The target is the ribosomal silencing factor RsfS from Succinivibrionaceae.

Target sequence: MTNQAIIENITSAIEDIKGRDISVIDVRETSDVADYYMICTGTSTRHTTAIAEKVSESLHRSGIRTYGIEGEKSGDWVLLDAGSVILHVMIPQARDDYQLEKLYTA

Starting nanobody, numbered sequentially along the chain: EVQLVESGGGLVQAGGSLGLSCSASGLTFPIVFMGWYRQAPGKQREFVARIGESGGAYYADTVKGRFTISRDNAKNTVYLQMNSLKPEDTAVYYCSSTDILLGDYWGQGTLVTVSS

Predicted structure:
């Protein structure tokens, strides 16, 4: 499955569950864990968790494998591992605090 | 400060097995991947496997079905069980820790040599 197909599936699933402010960052030069990071905002810790779960379900329905969800207990920052693409779902405060776009687009 | 110490490298015959381990200390952030990379002489470092705290494992295509990564969160230790080894698996194997906020940390590496 290509990175573009994974990114498009994730984008559509986030939009369907009203996730906000989707960023896509090519991290091949700045990260050793993935080719792309995707970042979006959920309005609450329940919403961030729901986004990650909805995206995971959407990827599985499309035959795209996932490799775990991290951070669900707190929900401030939930990570879905889709292999070459990693989705970060954050509440606004966490997104402002960590500024992953700034760290990885340098 | 994050420190990673690998062990278990050595010389092994093709078709054989070898287990690597890596002890980590100083991991302070909420989301950390641990993994293994390798670098053969004259080649770029390449991804082998990674594992998150939840236990989900992701492998390079070249090692799927032959290598197994596992993690003991209580001991901050990651393992790589390598089976059905081939001469092309010969490389220095580096343990890695990726803190999404602080970046990557690397061990010094452990040499694995697979003879034909």
């Amino acid at each position: 499955m290509t990175n573009q197909a994974i990114i498009e599936n994730i984008t559509s699933a986030i939009e369907d569950i009203k996730g906000r402010d989707i960023s896509v960052i090519d991290v091949r030069e700045t990260s050793d864990v993935a080719d792309y990071y995707m970042i979006c905002t959920g309005t609450s810790t329940r919403h961030t968790t729901a986004i990650a779960e909805k995206v995971s379900e959407s990827l599985h329905r499309s035959g795209i494998r996932t490799y775990g969800i991290e951070g669900e207990k707190s929900g401030d920052w939930v990570l879905l591992d889709a292999g070459s693409v990693i989705l970060h779902v954050m509440i606004p405060q966490a997104r402002d605090d960590y500024q992953l776009e700034k760290l990885y687009t340098a | 400060e994050v420190q990673l110490v690998e062990s278990g490298g050595g010389l092994v015959q093709a078709g054989g097995s070898l287990g690597l381990s890596c002890s980590a200390s100083g991991l302070t952030f909420p989301i950390v991947f641990m993994g293994w990379y390798r670098q053969a002489p004259g080649k770029q470092r390449e991804f082998v496997a990674r594992i998150g705290e939840s236990g989900g494992a992701y492998y390079a295509d070249t090692v799927k079905g032959r290598f197994t990564i596992s993690r003991d969160n209580a001991k901050n230790t990651v393992y790589l069980q390598m089976n059905s080894l081939k001469p092309e698996d010969t490389a220095v194997y580096y343990c890695s820790s990726t803190d999404i906020l602080l970046g990557d940390y690397w061990g010094q590496g452990t040499l694995v040599t697979v003879s034909s």

Every structure and binding outcome here is a computer prediction, not a measurement.

Q: The binder's Arg50, in CDR2, forms a salt bridge with target Asp81, hydrogen-bonds to the backbones of Val33 and Gly83, and rests against Val33. If we mutate arginine 50 to methionine, is the predicted hold any different?

A: Yes, it is far weaker, with no reliable placement on the target. Methionine is long, but lacks the charge and hydrogen-bond donors this site seems to need.

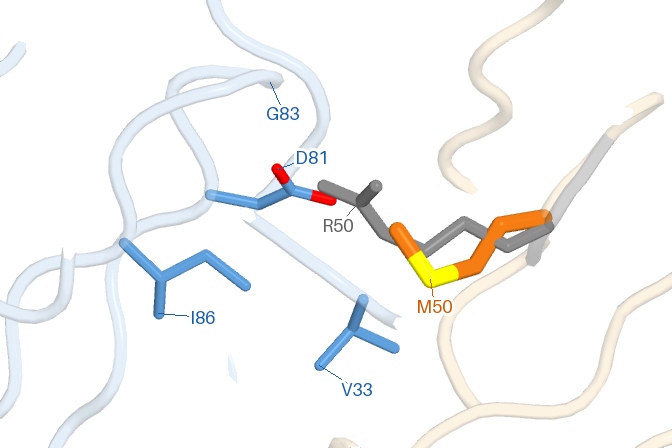
Arginine 50 to methionine, overlaid on the parent's pose near target Val33, Asp81 and Gly83, with the old side chain gray, the new orange and target residues blue. These views use one predicted model apiece and draw its polar contacts as dashes; the text counts only contacts that most of the models share.

Q: Is mutating the same arginine 50 to proline predicted to strengthen or weaken binding?

A: It is predicted to weaken it greatly, leaving the pose uncertain. Proline cannot replace the salt bridge and may also distort the backbone.

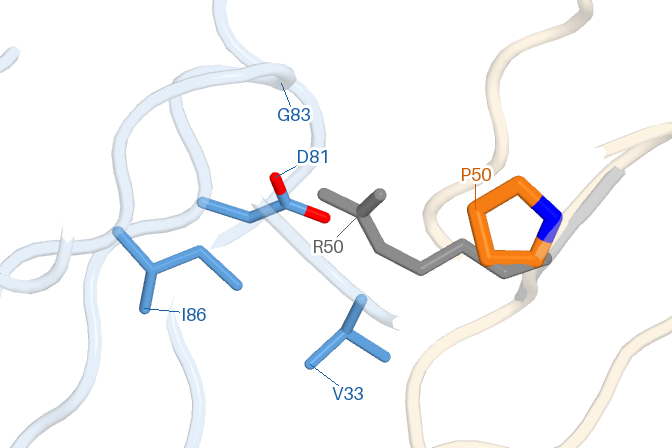
Arginine 50 to proline, overlaid on the parent's pose near target Val33, Asp81 and Gly83.

Q: The binder's Leu101, in CDR3, lies against target Trp77 and Tyr98. What happens on mutating leucine 101 to isoleucine?

A: Predicted binding stays level, and the parent is kept. Isoleucine meets the same two rings, suggesting that either branched hydrocarbon suits them.

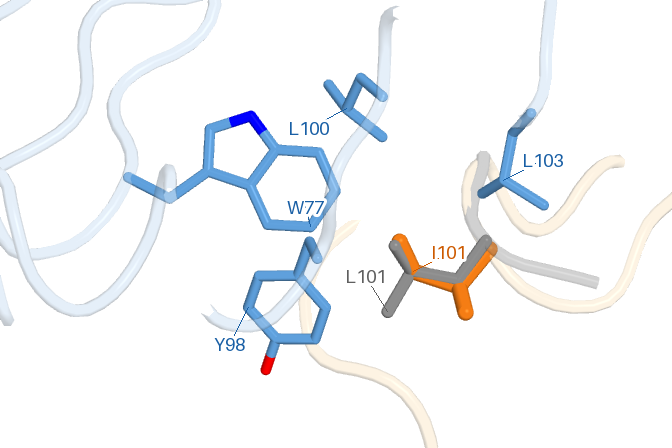
Leucine 101 to isoleucine, near target Trp77 and Tyr98.

Q: In CDR2, Ser54 hydrogen-bonds to target Glu70 and Ala57 grazes target Tyr67. Does the modelled hold change with arginine 50 to asparagine, serine 54 to alanine and alanine 57 to phenylalanine?

A: Yes, it falls sharply, and no trustworthy pose emerges. Losing Arg50 could suffice, though the three effects cannot be separated.

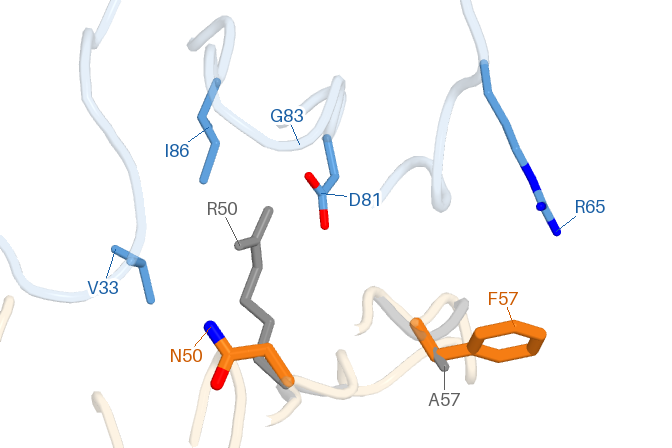
Arginine 50 to asparagine and alanine 57 to phenylalanine, overlaid on the parent's pose near target Arg65 and Asp81.

Q: The binder's Gly56, in CDR2, just brushes target Tyr67. Is glycine 56 to arginine predicted to strengthen or weaken binding?

A: It is predicted to weaken it severely, with no dependable pose. So faint a contact does not explain this; perhaps the loop needs glycine's flexibility or small size.

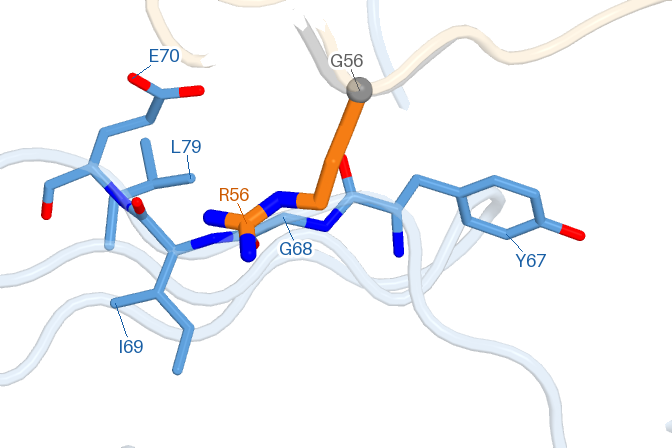
Glycine 56 to arginine, overlaid on the parent's pose near target Tyr67 and Glu70.

Q: In CDR2, Glu53 makes a backbone hydrogen bond to the like-charged target Glu70, and Tyr58 leans on target Tyr67 and Gly83. What happens with glutamate 53 to tyrosine, glycine 56 to alanine and tyrosine 58 to tryptophan?

A: Predicted binding deteriorates greatly, and the placement becomes unclear. Added bulk may crowd the loop, but no single mutation can be blamed.

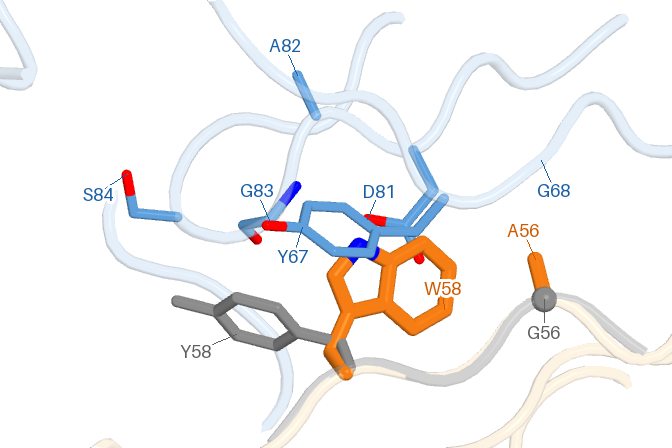
Tyrosine 58 to tryptophan and glycine 56 to alanine, overlaid on the parent's pose near target Tyr67 and Gly83.

Q: Phe29 in CDR1 has no lasting target contact, Ser54 bonds to target Glu70, and Asp104 in CDR3 presses against the like-charged target Asp32. Does the predicted hold change with phenylalanine 29 to tyrosine, serine 54 to glycine and aspartate 104 to glycine?

A: Not really, so the parent stays. Tyr29 remains uninvolved, Gly54 keeps only the backbone bond to Glu70, and Gly104 hardly reaches Asp32. Lost contacts may offset the relief from repulsion.

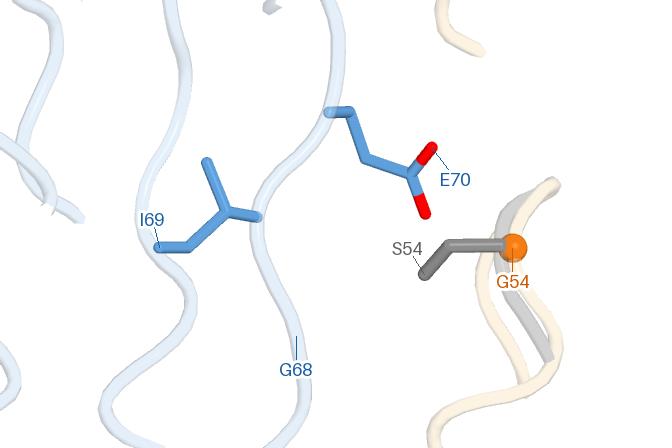
Serine 54 to glycine, near target Glu70.

Q: Gly52 in CDR2 grazes target Glu70. Ile100 in CDR3 nestles among target Tyr37, Trp77, His88, Leu100 and Tyr104, its backbone hydrogen-bonded to the last. Are arginine 50 to isoleucine, glycine 52 to tyrosine and isoleucine 100 to methionine predicted to strengthen or weaken binding?

A: Together they are predicted to weaken it greatly, with no credible pose. The missing Arg50 obscures what the other two do.

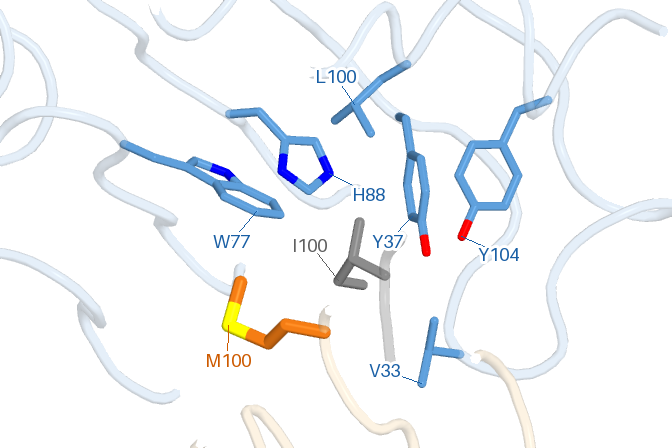
Isoleucine 100 to methionine, overlaid on the parent's pose near target Tyr37, Trp77 and Tyr104.

Q: At these same contact sites, what happens when the binder carries arginine 50 to histidine, tyrosine 58 to tryptophan and isoleucine 100 to threonine?

A: Predicted binding drops steeply, and the pose is unresolved. Short, mostly neutral histidine is probably a poor partner for target Asp81, though the other mutations may contribute.

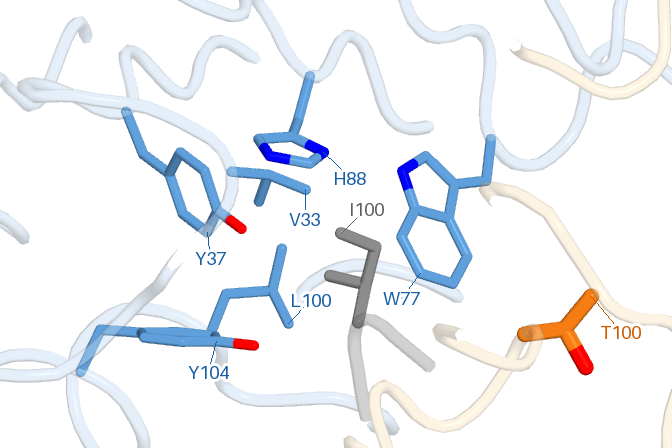
Isoleucine 100 to threonine, overlaid on the parent's pose near target Tyr37, Trp77 and Tyr104.

Q: If we mutate only arginine 50 to leucine, at the site facing target Asp81 and Val33, is the modelled hold different?

A: Yes, it is much weaker, without a convincing pose. As with methionine, hydrophobic bulk apparently cannot replace arginine's polar bonds.

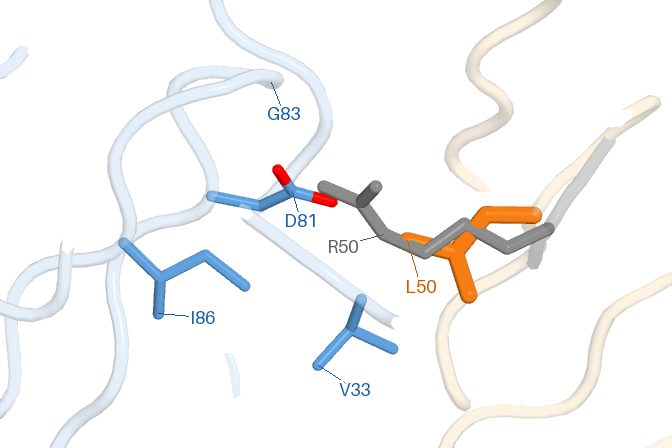
Arginine 50 to leucine, overlaid on the parent's pose near target Val33 and Asp81.

Q: Pro30 in CDR1 makes no regular target contact, while Gly56 and Tyr58 face target Tyr67. Are proline 30 to histidine, glycine 56 to threonine and tyrosine 58 to tryptophan predicted to strengthen or weaken binding?

A: They are predicted to weaken it greatly, leaving no reliable placement. Every replacement of Gly56 has fared badly, so it is a plausible cause; Trp58 is never tested alone.

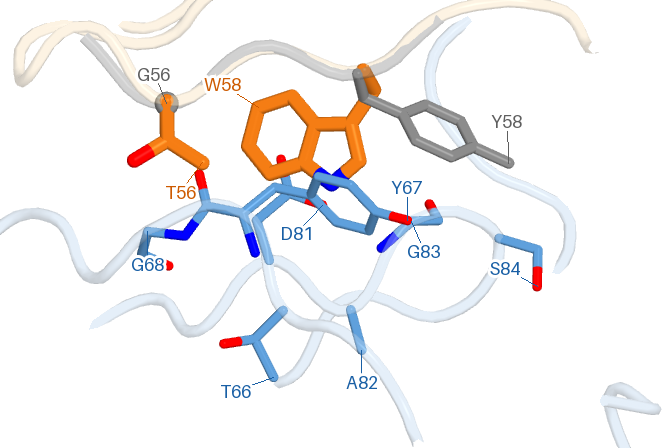
Tyrosine 58 to tryptophan and glycine 56 to threonine, overlaid on the parent's pose near target Tyr67 and Gly83.

Q: The binder's Phe33, in CDR1, covers the target's strand residues Leu79, Asp81 and Ile86. What happens on mutating phenylalanine 33 to histidine?

A: Predicted binding deteriorates sharply, and the pose is in doubt. A smaller, more polar ring probably shields the greasy Leu79 and Ile86 poorly.

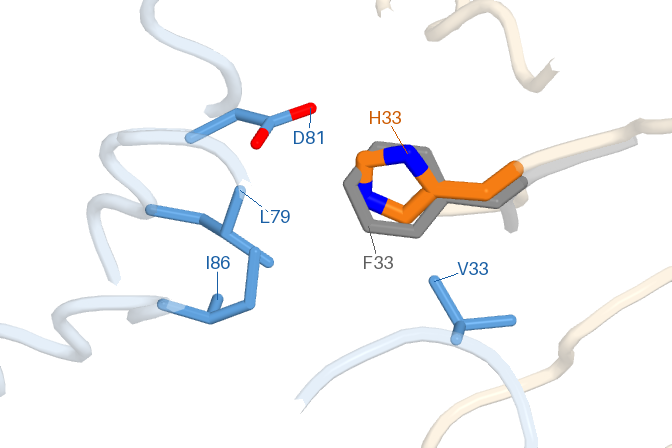
Phenylalanine 33 to histidine, near target Leu79, Asp81 and Ile86.

Q: If we mutate leucine 101 to aspartate, beside target Trp77 and Tyr98, does the predicted hold change?

A: Yes, it weakens greatly, with no settled pose. Since isoleucine is tolerated, the likely cost is burying a negative charge against aromatic rings.

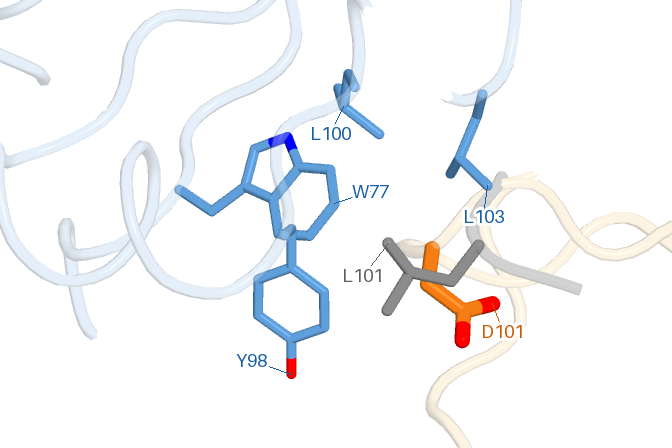
Leucine 101 to aspartate, near target Trp77 and Tyr98.

Q: Tyr58 meets target Tyr67 and Gly83, Ile100 fills the aromatic patch, and Leu102 in CDR3 has no consistent contact. Are tyrosine 58 to arginine, isoleucine 100 to arginine and leucine 102 to methionine predicted to strengthen or weaken binding?

A: They are predicted to strengthen it, and this variant becomes the parent. Arg58 keeps tyrosine's partners. Arg100 lies along target Trp77 and hydrogen-bonds to its backbone, while Met102 takes over target Tyr37, His88 and Tyr104.

Elsewhere, binder Val32 gains target Leu79 as Ile31 loses Trp77 and Leu79. Binder Leu101 reaches target Leu103, and Lys64 nears the like-charged target Arg65. CDR3 seems to rearrange, adding a polar anchor while keeping the patch covered, but credit belongs to the set.

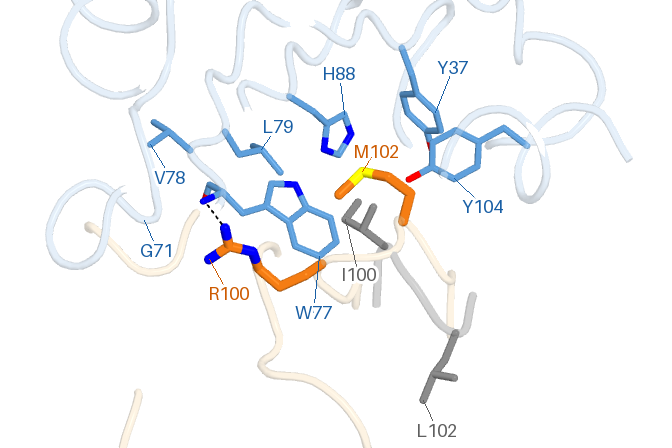
Isoleucine 100 to arginine and leucine 102 to methionine, near target Tyr37, Trp77, His88 and Tyr104.

Q: The parent's Asp104 still sits near the negative target Asp32. What happens on mutating aspartate 104 to glutamine?

A: Predicted binding improves, giving a new parent. Gln104 hydrogen-bonds to the backbone of target Asp32 and rests against Asp32 and Val33. It probably helps by removing repulsion while supplying contacts that glycine could not.

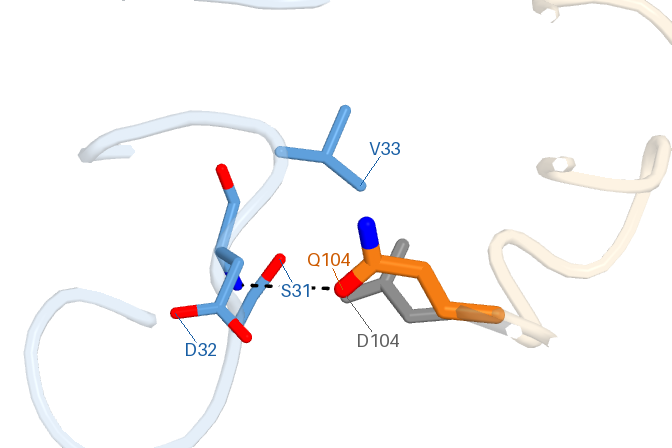
Aspartate 104 to glutamine, near target Asp32 and Val33.

Q: Gly103 in CDR3 only skims target Tyr104. If we mutate glycine 103 to arginine, is the modelled hold different?

A: Yes, it is stronger, and the mutation is carried forward. Arg103 has no persistent target contact, and binder Met102 loses a backbone hydrogen bond to Tyr104, so the contacts do not explain the gain.

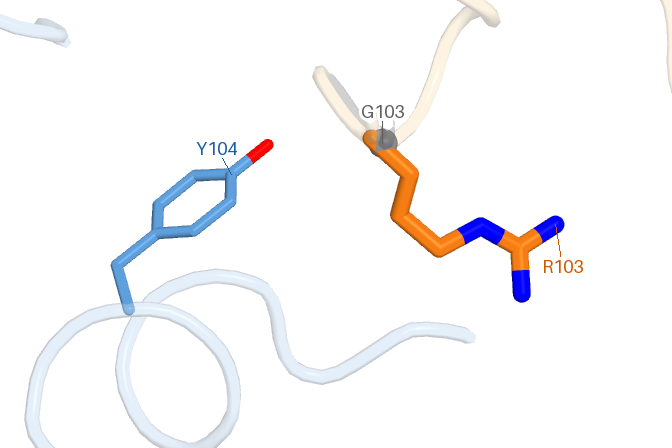
Glycine 103 to arginine, near target Tyr104.

Q: Phe33 now touches target Val33 as well as Leu79, Asp81 and Ile86, Arg50 bridges to Asp81, and Arg100 grips Trp77. Are phenylalanine 33 to methionine, arginine 50 to phenylalanine and arginine 100 to asparagine predicted to strengthen or weaken binding?

A: They are predicted to weaken it greatly, with no believable pose. Three anchors change at once, and losing Arg50 could be enough.

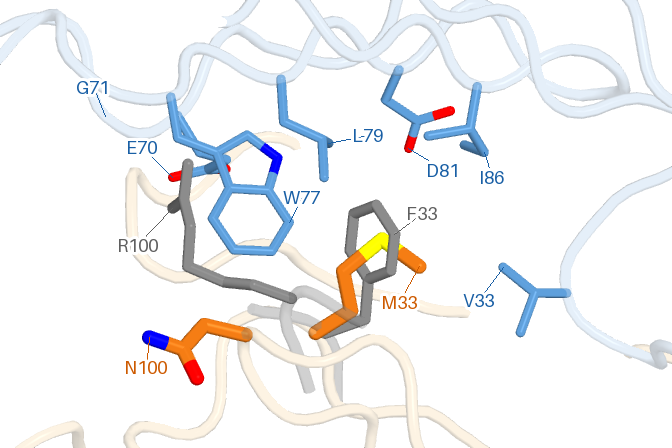
Arginine 100 to asparagine and phenylalanine 33 to methionine, overlaid on the parent's pose near target Trp77, Leu79 and Ile86.

Q: The parent's Phe29 now lies against target Trp77 and Tyr98, Gly52 grazes Glu70, and Arg100 bonds to Trp77. What happens with phenylalanine 29 to proline, glycine 52 to glutamate and arginine 100 to serine?

A: Predicted binding deteriorates greatly, so the parent stands. Pro29 loses its contacts, and Ser100 touches Trp77 without the hydrogen bond. Glu52 presses against target Gly68 and the acidic Glu70 and Asp81. The lost contacts and likely repulsion seem to outweigh Met102's restored bond to target Tyr104.

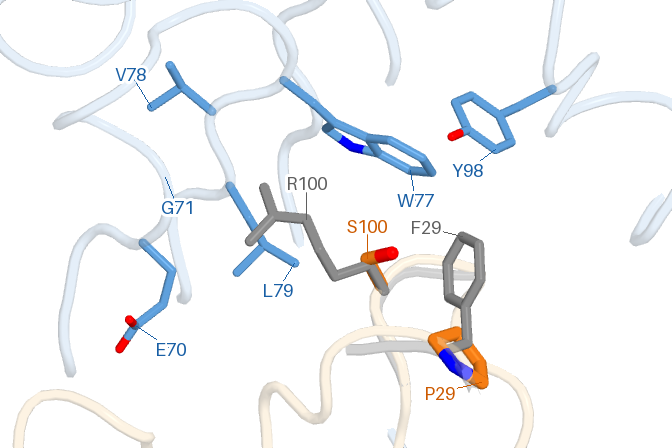
Arginine 100 to serine and phenylalanine 29 to proline, near target Trp77 and Tyr98.

The best design carries Arg58, Arg100, Met102, Arg103 and Gln104. It is predicted to bind far better than the start, with a confidently modelled interface.

Its sequence: EVQLVESGGGLVQAGGSLGLSCSASGLTFPIVFMGWYRQAPGKQREFVARIGESGGARYADTVKGRFTISRDNAKNTVYLQMNSLKPEDTAVYYCSSTDRLMRQYWGQGTLVTVSS

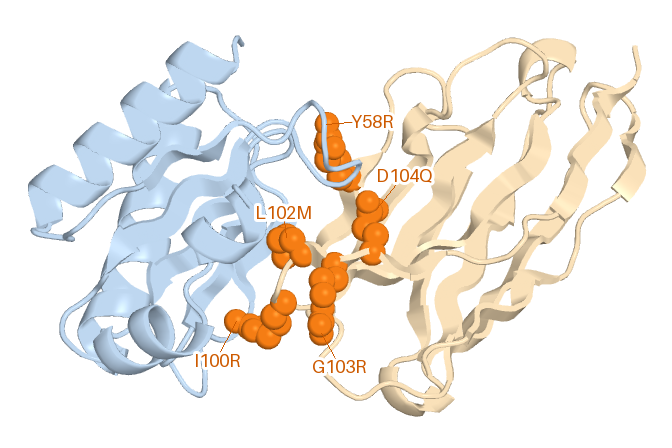
The whole final complex, with the target pale blue, the binder pale orange and the mutated side chains as orange spheres.

For this target, the predictions favor arginine at binder position 50, paired with target Asp81, and phenylalanine at 33, over target Leu79 and Ile86. They favor leucine or isoleucine at 101 against target Trp77 and Tyr98, which binder Phe29 also covers. Arg100 on target Trp77, Met102 in the Tyr37, His88 and Tyr104 patch, and Arg58 on target Tyr67 are supported as a group. Neutral, hydrogen-bonding glutamine suits position 104, joining the framework's Tyr37 and Arg45 at target Asp32. Arg103 is favored for unclear reasons.

The predictions argue against replacing Arg50 or Gly56, putting histidine at 33 or aspartate at 101, and leaving an acid at 104 beside target Asp32. Less certainly, they discourage adding an acid at 52, between target Glu70 and Asp81.